Mutating a minibinder against a diguanylate cyclase

The target is a diguanylate cyclase from Enterobacterales: MSFKRSCSLIMLDIDHFKRINDTYGHPTGDRVIRQLSDLCVHSSRKNDLVARLGGEEFAIVMPETKSSEAEKLAERIRRSVEETTILSDDGQPVKWTVSLGVTELVSESVSREIQVSAFVENLFNLPILHFIKQK

The starting binder: DEEEKYQEIMREILKKLKEKNPKIEVIEFENGGLFVDIPESNDEDSEEFLQMLIAIQEKVRKLRQ

Here is the predicted structure of the unmutated complex.
């Protein structure tokens, strides 16, 4: 008998975001941020926690979710970004992509006895199970 | 029903998070989805906020049980 105790994390980063800002201006970069936020929230379940961590980094924390399920969401978001057109202030289509990493967290390692800091350190030391890059 | 209970707990925790960190914005989308926006952070702040997000999900999971 096995227990479902997984929590999965998707980390997202907008590819070449500095170049988007440099090429099209900050209002266009802001549109890219808003569009990614919208795609992430609408692709995620209501129990998933979507956050922007400043700049161009996003995280989705998926409770009771194995990495195989999280990879399906990550791929869905990647495709949605690829299919989405953002217009610059001048009406030019802006090509943009995201890179995503998926990590599965075993709930026992994050249980009542492990500090939050130690949990996050273990997350950063875990091999990335899936890295989706559009470049 | 389970989804509703989760949402109530999550809103309470995010309200407290915003009270402690006024820079954080909590946005509810029309579909009921919750989004946490931390518009400016450095690497250290980003790591701290990631830790908080993961802890929040673990706390919600425990409170549901």
């Amino acid at each position: 008998m096995s227990f479902k105790r997984s929590c999965s994390l998707i980390m997202l980063d907008i590819d070449h975001f500095k170049r988007i800002n440099d090429t099209y201006g900050h209002p266009t970069g802001d549109r890219v941020i808003r569009q990614l936020s919208d795609l992430c929230v609408h692709s995620s379940r209501k129990n998933d926690l979507v956050a922007r961590l400043g700049g161009e980094e996003f995280a989705i924390v998926m409770p009771e979710t194995k990495s195989s399920e999280a990879e399906k969401l990550a791929e869905r978001i990647r495709r949605s970004v690829e299919e989405t057109t953002i217009l610059s202030d001048d009406g030019q289509p802006v090509k943009w992509t995201v890179s995503l990493g998926v990590t599965e967290l075993v709930s026992e390692s994050v249980s009542r006895e492990i500090q939050v800091s130690a949990f996050v350190e273990n997350l950063f030391n875990l091999p990335i199970l899936h890295f989706i890059k559009q470049k | 029903d389970e989804e509703e209970k989760y949402q109530e707990i999550m809103r309470e925790i995010l309200k407290k998070l915003k009270e402690k960190n006024p820079k954080i914005e909590v946005i509810e989308f029309e579909n009921g989805g919750l989004f946490v926006d931390i518009p400016e952070s450095n690497d250290e702040d980003s790591e701290e906020f990631l830790q908080m997000l993961i802890a929040i999900q673990e706390k919600v999971r425990k409170l549901r049980q």

All structures and changes in binding described here are computed predictions, not measurements.

Step 1. The starting binder is the current lead, and P39S replaces a loop proline that grazes target R52, G54 and G55. True or false: the variant and the lead are predicted to bind about equally? Prediction: false, the variant binds worse. S39 settles against target R52 and G54, but the binder shifts, and its Y6 and M10 lose contacts with target N47 and L49. Proline's rigidity may help hold the loop in shape. The mutation is dropped.

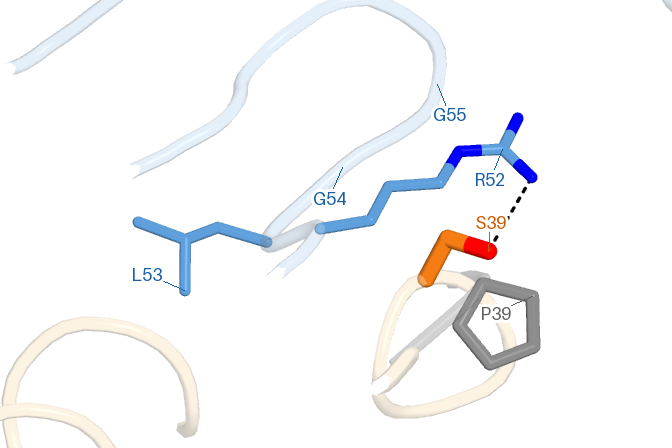
P39S beside target R52, L53, G54 and G55, with the old side chain overlaid in gray, the new one in orange and target residues in blue. Throughout, dashed lines are the polar contacts of just the one model drawn; a bond that most other predictions lack is treated as absent in the text.

Step 2. E58Q removes a negative charge from the binder's second helix, at a position with no stable target contact. Is affinity likely to rise or fall? Prediction: it falls sharply. Q58 hydrogen-bonds to target S111, while the binder moves and its E3, M10 and N31 lose packing. The new polar contact may favor a poorer overall fit, and the lead keeps E58.

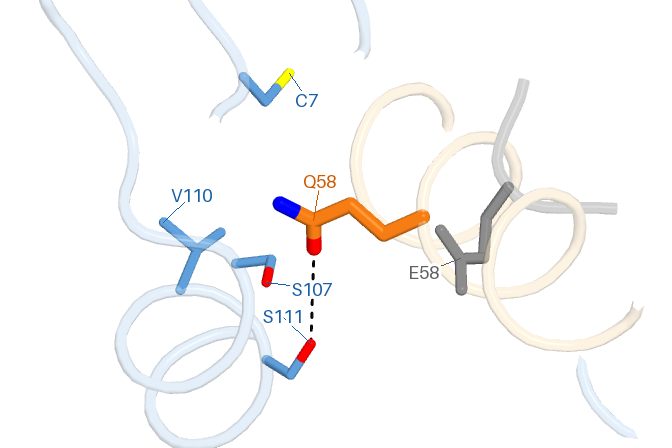
E58Q with target C7, S107, V110 and S111.

Step 3. V36I enlarges a residue in the binder's second strand that pairs with the backbone of target V50 and R52 and rests on A51. Alongside it, F49M replaces a second-helix ring that brushes target L53. Is the variant expected to bind less well than the current lead? Prediction: yes, far less well. I36 keeps the pairing and adds target L49, M49 makes no lasting contact, and binder L53 leaves target A51. Crowding by isoleucine is plausible, but the two effects cannot be separated. Both mutations are dropped.

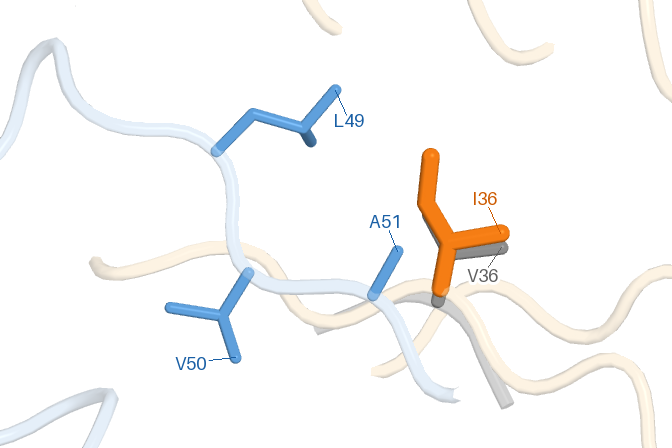
V36I with target L49, V50 and A51.

Step 4. G32R and P39Y put large side chains in the second strand and the following loop. Binder G32 lightly touches target K46, and P39 skims target R52, G54 and G55. What verdict describes the expected effect on binding? Prediction: decline. The drop is large, and the binder cannot be placed reliably, so no contacts explain it. Replacing glycine or proline could disturb the backbone's shape. Neither mutation is kept.

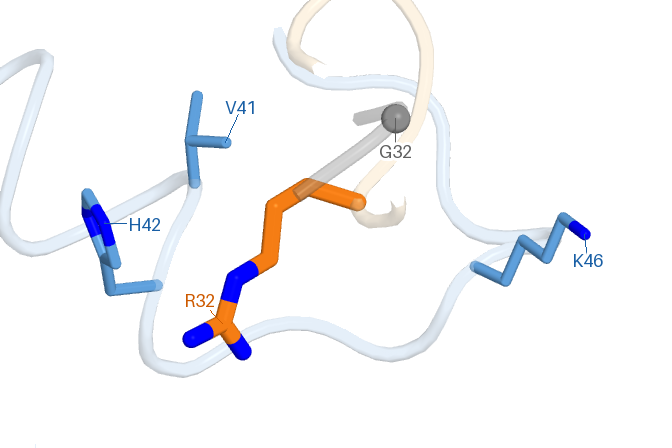
G32R with target V41, H42 and K46.

Step 5. Q57N shortens a second-helix side chain that hydrogen-bonds to the backbone of target N47 and V61 and lies against L49, V61 and P63. True or false: modelled binding stays about the same? Prediction: false, it is much worse. N57 only grazes target C7, V61 and P63, the hydrogen bonds disappear, and the binder shifts. The amide probably needs glutamine's extra carbon to reach the target backbone. Q57 stays.

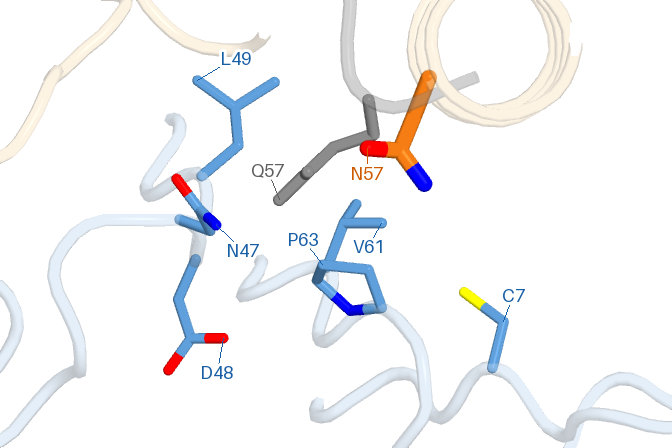
Q57N with target C7, N47, L49, V61 and P63.

Step 6. Q51K adds a positive charge to the second helix, where glutamine rests against target V116. Is the variant likely to gain or lose affinity? Prediction: it loses affinity. K51 meets target V120 instead, and in the altered pose binder N31 loses its contacts with target H42 and K46. Lysine's length or charge may unsettle the fit, and the lead is unchanged.

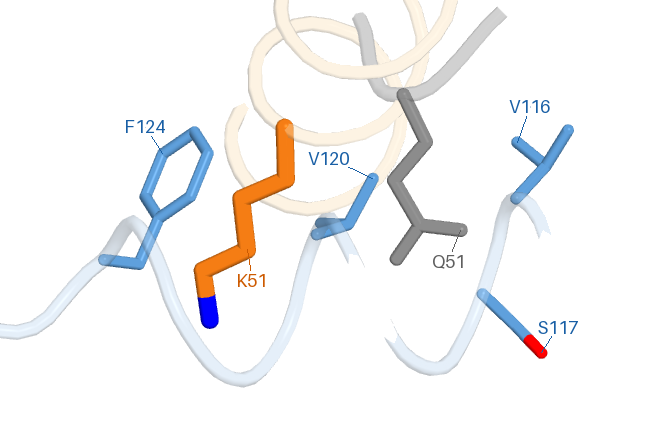
Q51K with target V116, S117, V120 and F124.

Step 7. E3R reverses a first-helix charge lying against target K46, while I38L reshapes a strand residue paired with the backbone of target R52 and G54. Is weaker binding expected? Prediction: yes, much weaker. L38 preserves the pairing, but R3 loses contact and the binder moves. Repulsion from target K46 could contribute, as could leucine's lower preference for strands, though neither is tested alone. Both mutations are discarded.

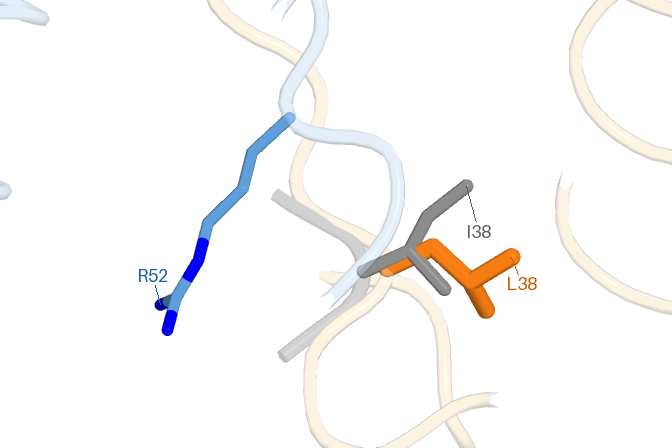
I38L beside target R52, with the old binder overlaid on the new pose.

Step 8. E58K reverses the charge of the second-helix glutamate that has no stable partner on the target. What is the computed effect on binding? Prediction: decline, and a steep one. K58 reaches target V110, but the pose changes and binder Q57 loses its hydrogen bond to target V61. That loss may outweigh the added packing, so E58K is set aside.

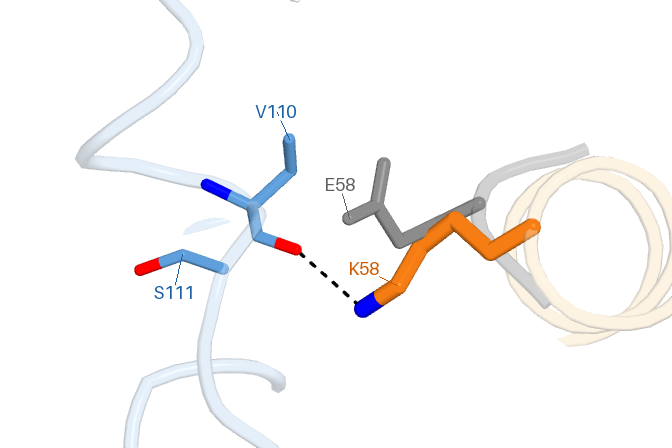
E58K with target V110 and S111.

Step 9. E30R replaces a glutamate, in the loop between the binder's strands, that hydrogen-bonds to target H42. True or false: the variant and the current lead should bind about equally? Prediction: false, the variant binds far worse. No dependable arrangement of the complex emerges, so its contacts are unknown. One possible reason is that arginine cannot accept a hydrogen bond from histidine as glutamate can. E30 stays.

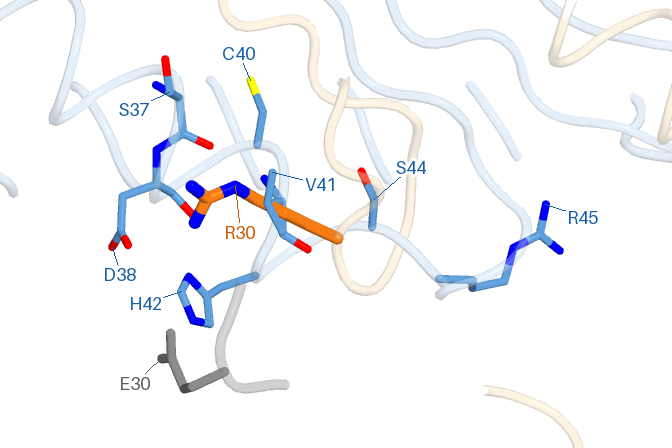
E30R overlaid on the earlier pose, near target D38, V41, H42 and R45.

Step 10. Q7R changes a first-helix residue that lies against target K46 and hydrogen-bonds to its backbone. R61A trims a second-helix arginine resting on target E64. Is affinity likely to rise or fall? Prediction: it rises. R7 keeps the K46 contacts, while A61 only brushes target P63 and E64. The binder repositions, giving up contacts from its E3 and Y6 but bringing its L17, K20 and M52 onto target F119. This nonpolar packing may explain the gain, though neither mutation can be credited alone. The double mutant becomes the current lead.

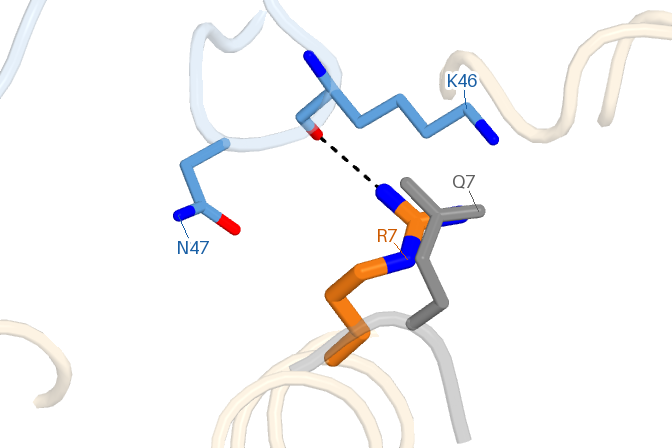
Q7R with target K46 and N47.

Step 11. E58I puts a branched, nonpolar side chain in the second helix, where glutamate now grazes target C7 and L105. Is the variant expected to bind less well than the current lead? Prediction: no, it binds better. I58 nestles against target C7 and V110, binder K16 gains a hydrogen bond to the backbone of target N122, and binder I56 trades target V120 for F124. The patch seems to suit isoleucine better than polar glutamine or lysine, although those were tried on the earlier lead. E58I is carried forward with Q7R and R61A.

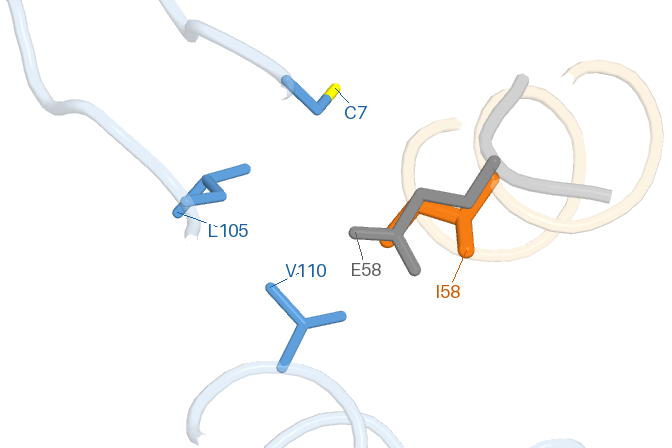
E58I with target C7, L105 and V110.

Step 12. L50F places an aromatic ring in the second helix, where leucine sits against target L9, M11 and L53. Which word sums up the modelled change in binding? Prediction: decline, by a wide margin. F50 keeps target L9 and M11 and adds V120 and F124, but leaves L53. The binder shifts, and its K5 and I9 lose target I132 and L129, respectively. The ring is probably too bulky for the existing fit. L50 stays.

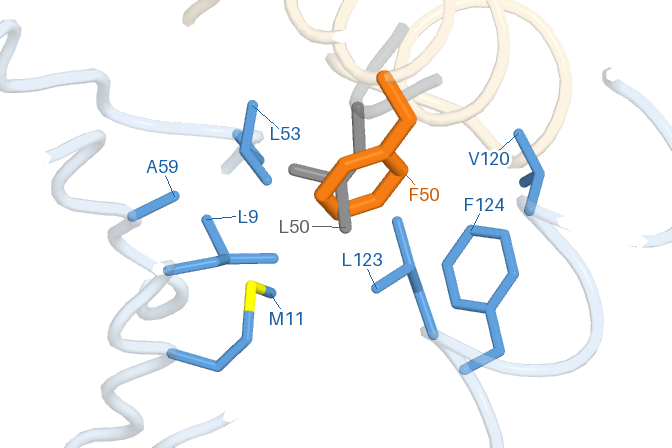
L50F with target L9, M11, L53, V120 and F124.

Step 13. F35V shrinks a second-strand residue that contacts target S37, V41, V50, A51, R52 and F58. True or false: predicted binding is about equal to the current lead's? Prediction: false, it is worse. V35 reaches only target V50, and binder E30 loses its hydrogen bond to target H42. Valine suits a strand but apparently cannot fill the space the ring occupied. The lead keeps F35.

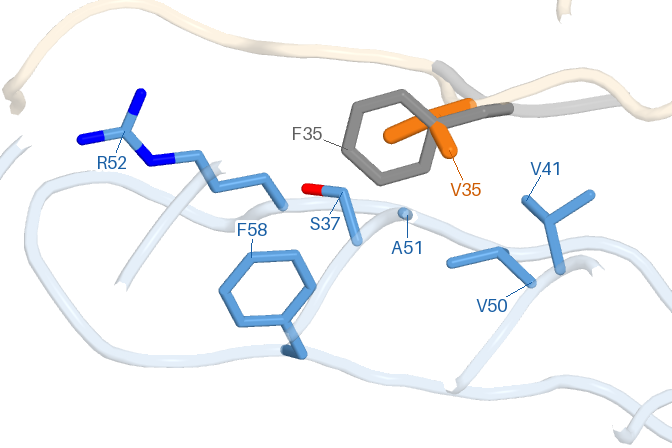
F35V with target S37, V41, V50, A51, R52 and F58.

Step 14. E47K reverses a charge at a second-helix position with no persistent target contact. Is the variant likely to gain or lose affinity? Prediction: neither, affinity probably holds. K47 also stays clear of the target, which may explain the tolerance, although binder K5 and L63 lose their packing against target I132 and F124. The mutation is not adopted.

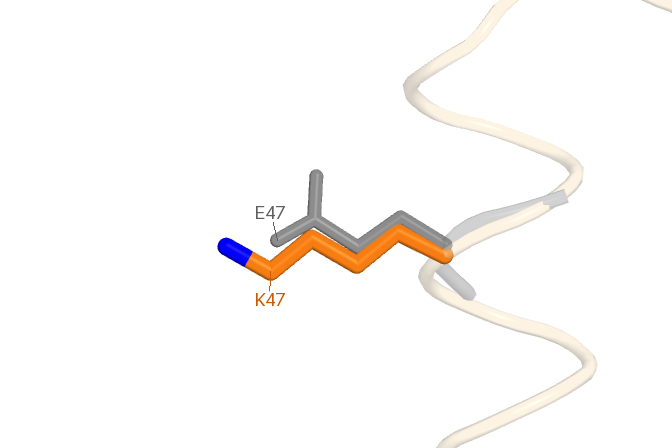
E47K, with no target residue near enough to show.

Step 15. Q51E turns an amide into an acid in the second helix, where glutamine now only skims target I114. Is binding expected to be weaker than the current lead's? Prediction: no, it is about as good. E51 lightly touches target E113 and V116, and the other contacts hold. This marginal position seems to accept an acid of similar size, whereas the longer, positive lysine fared worse on the earlier lead. Q51 is retained.

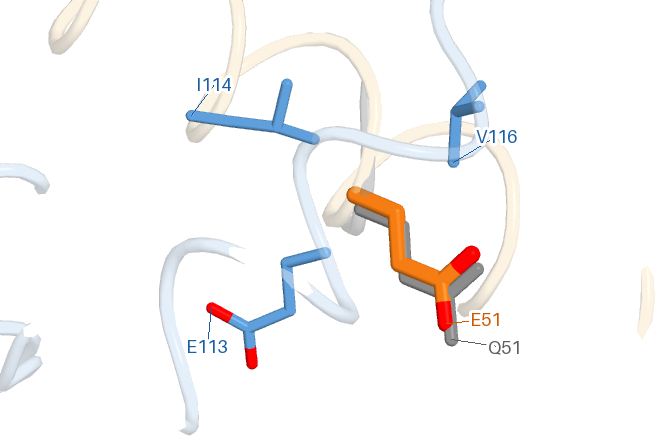
Q51E with target E113, I114 and V116.

Step 16. L50F is now paired with K62E, also in the second helix. Binder L50 rests on target L9, M11 and L53, while K62 has no regular partner. What is the expected consequence for binding? Prediction: decline. The loss is large: F50 ends up against target L123, E62 finds no partner, and the displaced binder's I13 leaves target L123 and F124. Step 12 suggests that the ring alone could account for this. Neither mutation is kept.

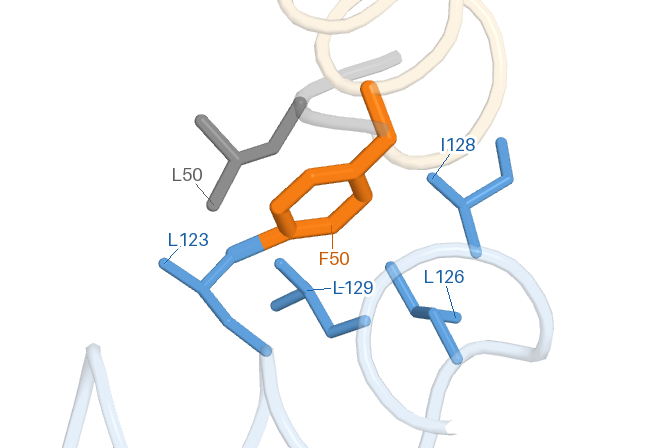
L50F near target L123, L126, I128 and L129, with the old binder overlaid on the new pose.

Step 17. M10Q replaces a first-helix methionine that now lacks a stable target contact, and P39S replaces the loop proline grazing target R52. True or false: computed binding is roughly unchanged? Prediction: false, it is far worse. Q10 hydrogen-bonds to the backbone of target N47, and S39 meets target R52 and G54, but binder K5, I9 and K16 all lose contacts. P39S was unfavorable alone on the earlier lead, and M10Q may add to the cost by disturbing the first helix. Both are dropped.

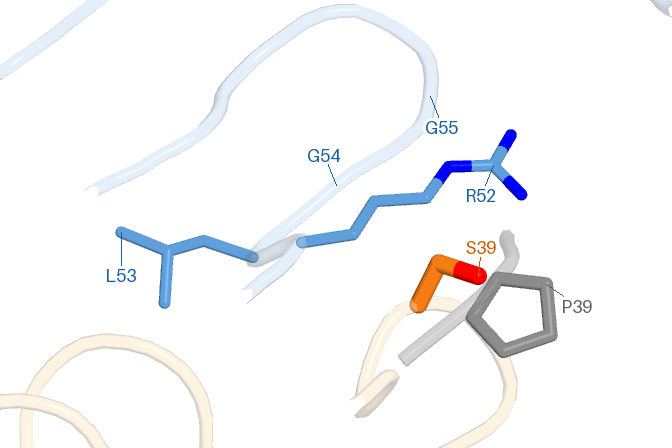
P39S with target R52, L53, G54 and G55.

Step 18. K5R keeps the positive charge of a first-helix lysine lying against target I132. Is affinity likely to rise or fall? Prediction: it falls. R5 holds no lasting contact, and binder K16 and M52 lose contacts with target N122 and F119, although binder R64 gains a salt bridge to target E64. Lysine's fit against isoleucine may matter more here than its charge. K5 stays.

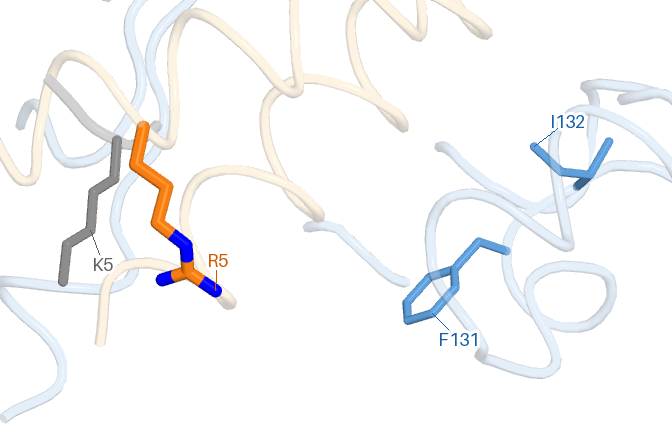
K5R with target F131 and I132.

The best design is the lead from step 11, carrying Q7R, E58I and R61A. It is predicted to bind far better than the starting binder, and its interface is modelled with confidence.

Its sequence: DEEEKYREIMREILKKLKEKNPKIEVIEFENGGLFVDIPESNDEDSEEFLQMLIAIQIKVAKLRQ

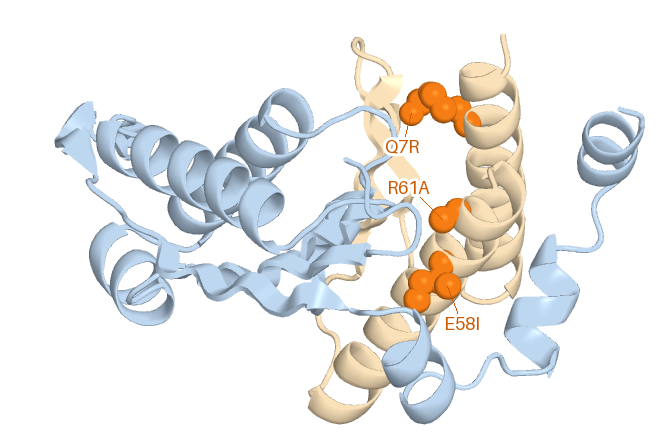
The final complex, with the target in pale blue, the binder in pale orange and the side chains changed by Q7R, E58I and R61A as orange spheres.

For this target, the predictions favor a binder that pairs a strand with the target's backbone and covers the nearby nonpolar surface with helices. Binder L34, V36 and I38 supply the pairing along target V50, R52 and G54. Beside them, the favored residues are a large aromatic at 35, a glutamate at 30 for target H42 and a proline at 39, while binder D37 forms a salt bridge with target R52.

In the binder's second helix, the predictions favor leucine at 50 against target L9, M11 and L53, glutamine at 57 to reach the backbone of target N47 and V61, and nonpolar isoleucine at 58 against target C7 and V110. Both helices cover target F119, L123 and F124, and the first extends to target I132, where lysine is preferred to arginine at binder position 5. Binder R7 and A61 are supported only as a pair.

The predictions argue against a ring at binder position 50, smaller side chains at 35 or 57, serine at 39, arginine at 30, lysine at 51, and glutamine or lysine at 58. They tolerate E47K and Q51E, where target contact is faint or absent. A new local contact is not enough to improve predicted binding, since several variants gain one while losing their hold elsewhere.